Student: The target is bacterial large ribosomal subunit protein bL21: MYAVIQDRGKQYVVKPGDRLRVDLLPAEAGSEVVFDRVLLTGGDAGIAVGRPVVDGVSVRAKVVAERKEAKIIVFKKKRRKRMRRKQGHRQRMTEVEVVSIG
The starting nanobody, numbered sequentially along its chain, is: EVQLVESGGGTVQPGGSLRLSCEVSGTGLHFLAEGWDRQAPGKQRELVATIILGIYLDYADSVKGRFAISRDKDKNTVYLEMNNLKPEDTAVYYCDVVYMYIDTEDGEHSWGQGTQVTVSS

Modelled complex:
């Protein structure tokens, strides 16, 4: 069984046991989060489509950790060494593990 | 409203191959899933293959390794490549799409009219 959730403007396909990285949540590792905007579910019983969300379905997940995106090493051979701006571009994310859909 | 135009069905011998096509059109839509269902005589419609968010592929166990779903963004077309066809694959195949309207976020599930696939010796 899988679901498509919408969280803060982004969509994710999730299954129980999946790990996914979402935009940073104010939640501690080990706590539970619930994604209640489920746009569709799929599985043996077929596809259910939200209007706008599938009623009575949510995705429960456990916060694993806060993560930073892998630093993108841009070789700025740089024309000018003057550009030492800390454009880190390391987006802070929350990694969660999907527990259940339902 | 979305429009679906299916093609590629026909009759083949066991072990043969077919490619189904579904041309999908519509404006102001965000597609969530595109795929194929099938229904054999006297049986319930079953999911065959689906692409979700253009990334996640889901296949029925009975077709894994034999069927491949793909999408051509330039042509807005979803393909189902069917190889090593067996008599039990005989069914009407329906293109199905799940989408939402960008402005209202309402979701819809639409099916095509179906194309017959017959596998017989």
């Amino acid at each position: 069984m899988y679901a498509v959730i919408q969280d803060r403007g982004k969509q994710y396909v999730v299954k129980p046991g999946d790990r996914l990285r979402v935009d940073l949540l104010p939640a501690e590792a080990g706590s539970e989060v619930v994604f209640d905007r489920v746009l569709l579910t799929g599985g043996d019983a077929g596809i259910a489509v939200g209007r706008p969300v599938v009623d009575g379905v949510s995705v429960r997940a456990k916060v694993v950790a806060e993560r930073k995106e892998a630093k993108i090493i841009v070789f700025k051979k740089k024309r000018r060494k003057r550009m030492r701006r800390k454009q880190g571009h390391r987006q802070r994310m929350t990694e969660v593990e999907v527990v259940s859909i339902g | 409203e979305v429009q679906l135009v299916e093609s590629g069905g026909g009759t083949v011998q066991p072990g043969g191959s077919l490619r189904l096509s579904c041309e999908v059109s519509g404006t102001g839509l965000h597609f969530l899933a595109e795929g194929w269902d099938r229904q054999a005589p006297g049986k319930q419609r079953e999911l065959v293959a689906t692409i979700i968010l253009g990334i996640y592929l889901d296949y029925a166990d009975s077709v894994k390794g034999r069927f491949a779903i793909s999408r051509d963004k330039d042509k807005n077309t979803v393909y189902l490549e069917m190889n090593n066809l067996k008599p039990e694959d005989t069914a009407v195949y329906y293109c199905d799409v799940v989408y939402m309207y960008i402005d209202t976020e309402d979701g819809e599930h639409s099916w095509g009219q179906g194309t017959q696939v017959t596998v017989s010796s």

Where does it sit?

Tutor: On target strand residues including Y2, Q11, V13, L39 and L40, and the loop around I47, V49 and G50. Every structure and every effect on binding here is computed, not measured. Each candidate is compared with the parent, the best design so far.

Student: True or false: D58→V, in CDR2, would outperform the parent.

Tutor: False, a tie is predicted, so the parent stays. Aspartate grazes target Y2 and valine packs against it, to no apparent benefit.

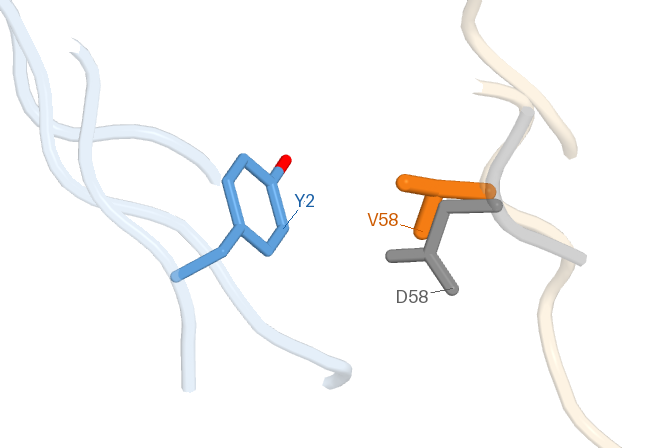
D58→V beside target Y2, with the old side chain gray, the new one orange and target residues blue. Each close-up shows one of several predicted models, with close polar atoms joined by dashes; the text goes by what most predictions agree on, which may be fewer bonds.

Student: Should I prioritize L53→W, also in CDR2?

Tutor: No, predicted binding falls sharply. Leucine rests against target V4, Q11, Y12 and V13. Tryptophan yields no reliable placement, perhaps because it is too bulky.

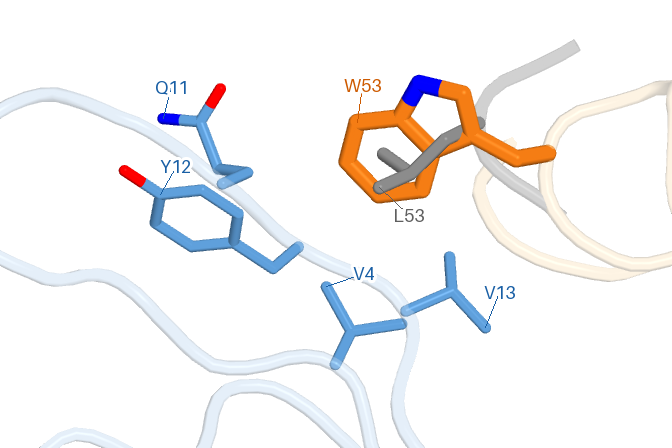
L53→W with target V4, Q11, Y12 and V13.

Student: Would L53→Y be worth keeping?

Tutor: No, modelled binding declines. The placement is again uncertain, so I can only infer that this patch prefers leucine to a large ring.

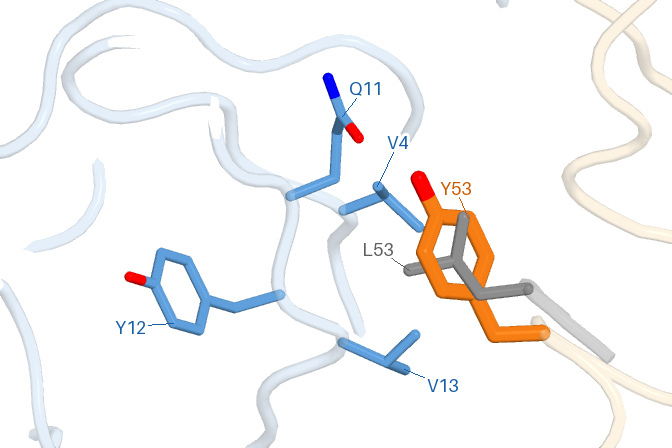
L53→Y with target V4, Q11, Y12 and V13.

Student: True or false: G107→R, in CDR3, would beat the parent.

Tutor: False, it is expected to underperform. Glycine makes a backbone-to-backbone hydrogen bond with target G50. Arginine gives no trustworthy pose; its charge may suit the nonpolar surroundings poorly.

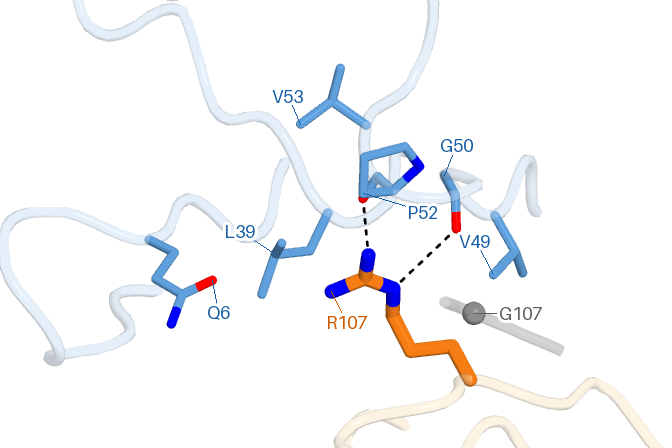
G107→R near target L39, V49, G50 and P52.

Student: Should I prioritize G107→L?

Tutor: Yes, predicted binding rises, making this the parent. Leucine trades that hydrogen bond for packing on target L39, V49 and G50. Binder I55 and D58 gain contacts with target V13 and Y2, while binder H109 leaves target I47, and binder E105 and E108 lose salt bridges to target R37 and R51. Covering nonpolar surface seems to outweigh those losses.

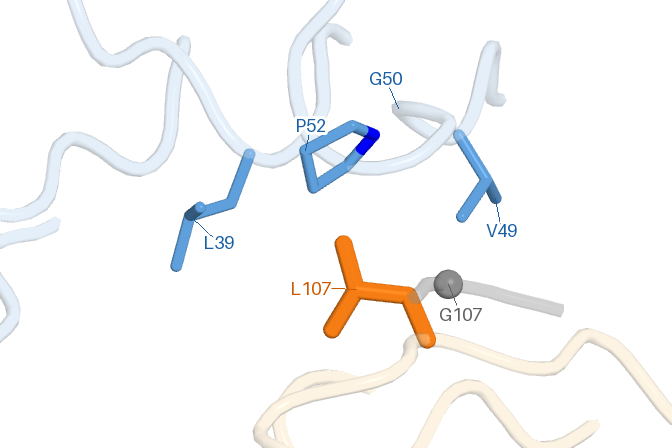
G107→L with target L39, V49, G50 and P52.

Student: Would I52→V, in CDR2, be worth adopting?

Tutor: Yes, modelled binding improves, and it is carried forward. Both residues touch target Y2 and V13. Binder L47 now reaches target G46, and binder H109 regains target I47, so the smaller side chain may let the nanobody settle differently.

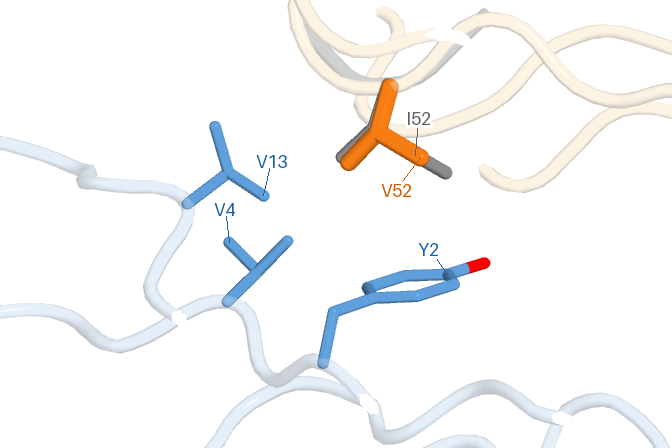
I52→V with target Y2, V4 and V13.

Student: True or false: Y56→W, in CDR2, would outperform the parent.

Tutor: False, it is predicted to do far worse. Both rings meet target Y2, V13 and K15. Binder V98 gains target I47, but framework L47 loses target G46 and I47. The larger ring may shift the binder, though the contacts hardly explain so big a drop.

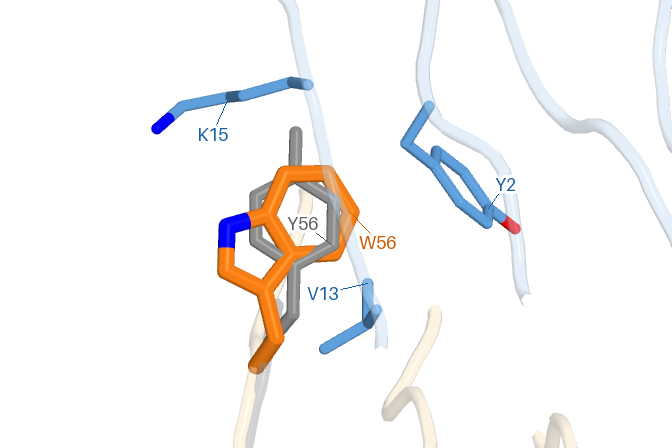
Y56→W with target Y2, V13 and K15.

Student: Should I prioritize A33→L + E34→M + H109→R?

Tutor: Yes, computed binding rises, and all three join the parent. In CDR1, alanine only brushes target L40, whereas leucine packs on L40 and I47. Binder position 34 has no stable contact either way. In CDR3, arginine lies against target I47 and V49, as histidine does. No single mutation can claim the gain.

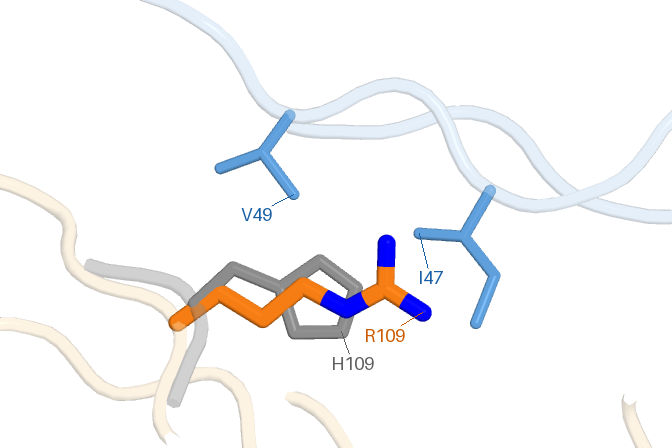
H109→R with target I47 and V49.

Student: Would H30→Q + L53→F + L107→S be worth keeping?

Tutor: No, predicted binding drops steeply. Glutamine retains CDR1's hydrogen bond to target Q11, and phenylalanine adds target V4 to leucine's contacts. Serine loses target L39 and only skims V49 and G50, while binder D58 leaves target Y2. Lost packing at 107 and a ring at 53 are both plausible causes.

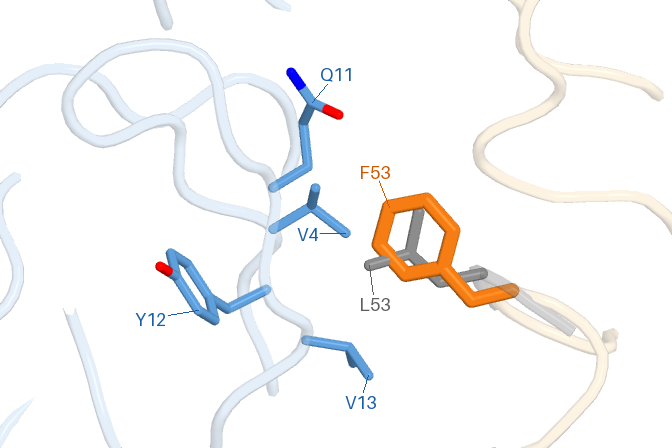
L53→F with target V4, Q11, Y12 and V13.

Student: True or false: L32→F + Y56→E + L107→F would beat the parent.

Tutor: False, it is expected to fall far behind. In CDR1, F32 keeps target L39 but exchanges L40 for V4 and Q11. Binder F107 swaps target G50 for P52. Binder E56 holds none of tyrosine's contacts, even with the oppositely charged target K15. That loss is suspicious, but isn't isolated.

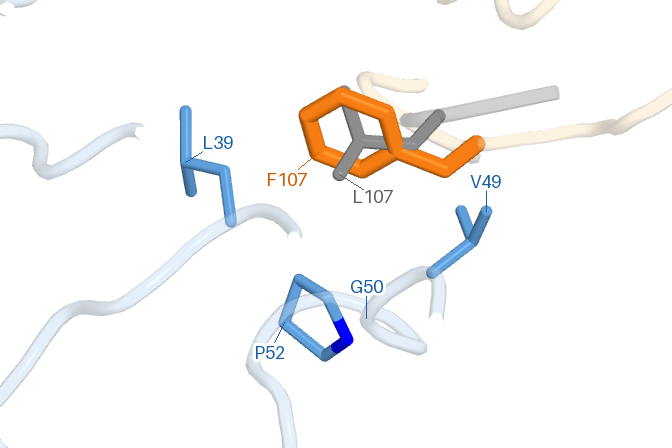
L107→F with target L39, V49, G50 and P52.

Student: Should I prioritize the reversal L107→G?

Tutor: No, modelled binding falls. Glycine makes backbone hydrogen bonds to target G50 and R51 but gives up leucine's packing. Binder L53 gains target V4, and binder L47 loses target G46. Again, nonpolar contact appears more valuable here.

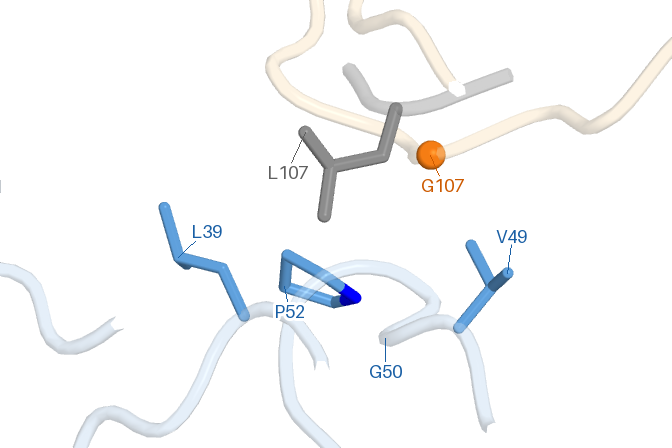
L107→G with target L39, V49, G50 and P52.

Student: Would L32→E + Y56→W + M100→H be worth adopting?

Tutor: No, predicted binding declines greatly. Binder E32 abandons target L39 and L40 to hydrogen-bond with Q11, and binder W56 loses target K15. In CDR3, position 100 is marginal with either residue. Binder H30, L33 and I55 also lose contacts. Y56→W is costly alone, so the others' share is unclear.

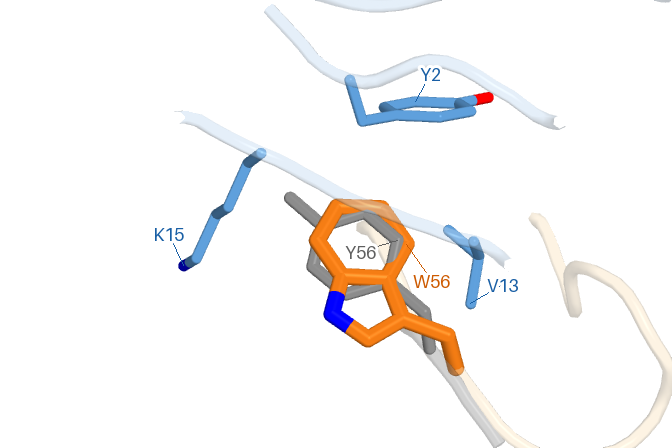
Y56→W with target Y2, V13 and K15.

Student: True or false: going back with V52→I would outperform the parent.

Tutor: False, they are predicted to tie, and valine stays. Both pack on target Y2 and V13. Valine's earlier advantage may depend on the surrounding sequence; the contacts don't say why.

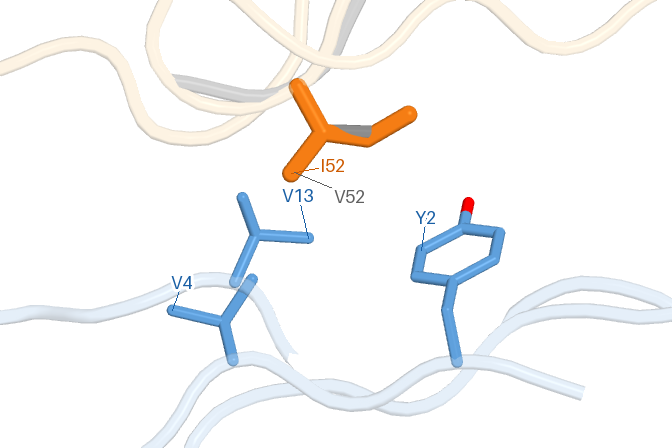
V52→I with target Y2, V4 and V13.

Student: Should I prioritize Y56→I?

Tutor: No, computed binding falls. Isoleucine keeps target V13 and K15 but misses Y2, although binder L53 gains target V4. Tyrosine seems sized to span all three without tryptophan's bulk.

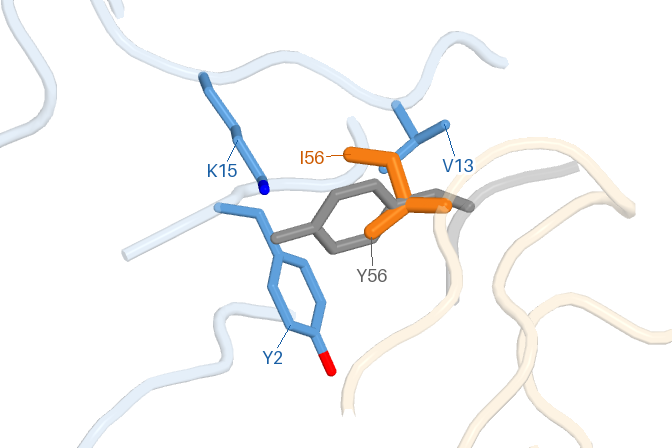
Y56→I with target Y2, V13 and K15.

Student: Would L32→Y be worth keeping?

Tutor: No, modelled binding declines. Tyrosine holds target L39 but not L40, which binder L33 and V98 lose too. Binder H30's hydrogen bond to target Q11 goes, while binder L53 picks up target V4. The ring probably disturbs its neighbors' fit.

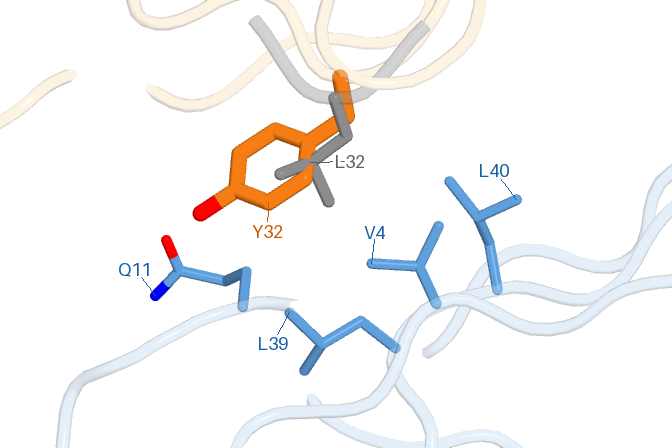
L32→Y with target V4, Q11, L39 and L40.

Student: True or false: R109→S would beat the parent.

Tutor: False, it is predicted to be much weaker. Arginine lies across target I47 and V49, presumably using its hydrocarbon stem. Serine makes no lasting contact and is probably too short.

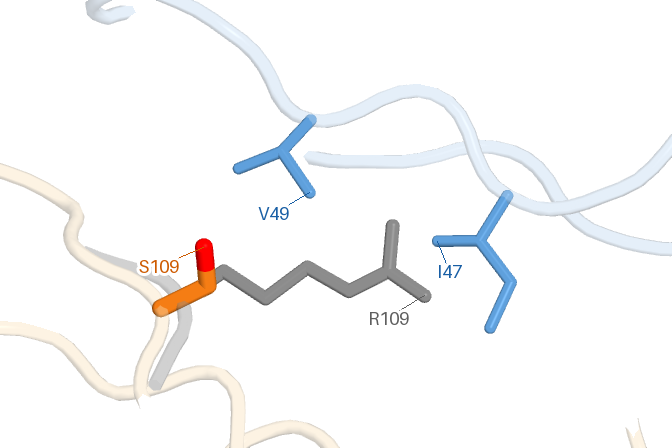
R109→S with target I47 and V49.

Student: Which design comes out best overall?

Tutor: The one carrying A33→L + E34→M + I52→V + G107→L + H109→R, with a confidently modelled interface and far better predicted binding than the start: EVQLVESGGGTVQPGGSLRLSCEVSGTGLHFLLMGWDRQAPGKQRELVATIVLGIYLDYADSVKGRFAISRDKDKNTVYLEMNNLKPEDTAVYYCDVVYMYIDTEDLERSWGQGTQVTVSS

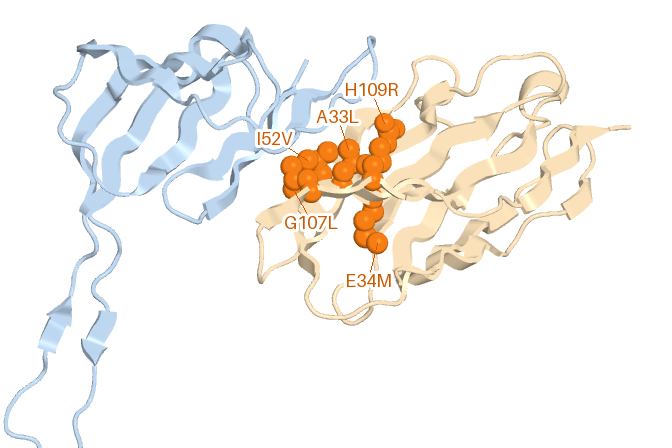
The final complex, with the target pale blue, the binder pale orange and side chains that differ from the start as orange spheres.

Student: So what does this target want from a binder?

Tutor: The predictions favor well-sized, mostly nonpolar side chains on two patches. Against target Y2, V13 and their neighbors, they favor binder L53 and Y56, with valine or isoleucine at 52. Against target L39, L40, I47 and V49, they favor leucines at binder 32 and 107 and a long side chain such as arginine at 109. Binder L33 adds packing and H30 hydrogen-bonds to target Q11, though neither is tested alone.

They disfavor large rings at binder 32 and 53, tryptophan or isoleucine at 56, arginine at 107, and shrinking 107 or 109. At 107, they prefer packing even at the cost of hydrogen bonds and nearby salt bridges.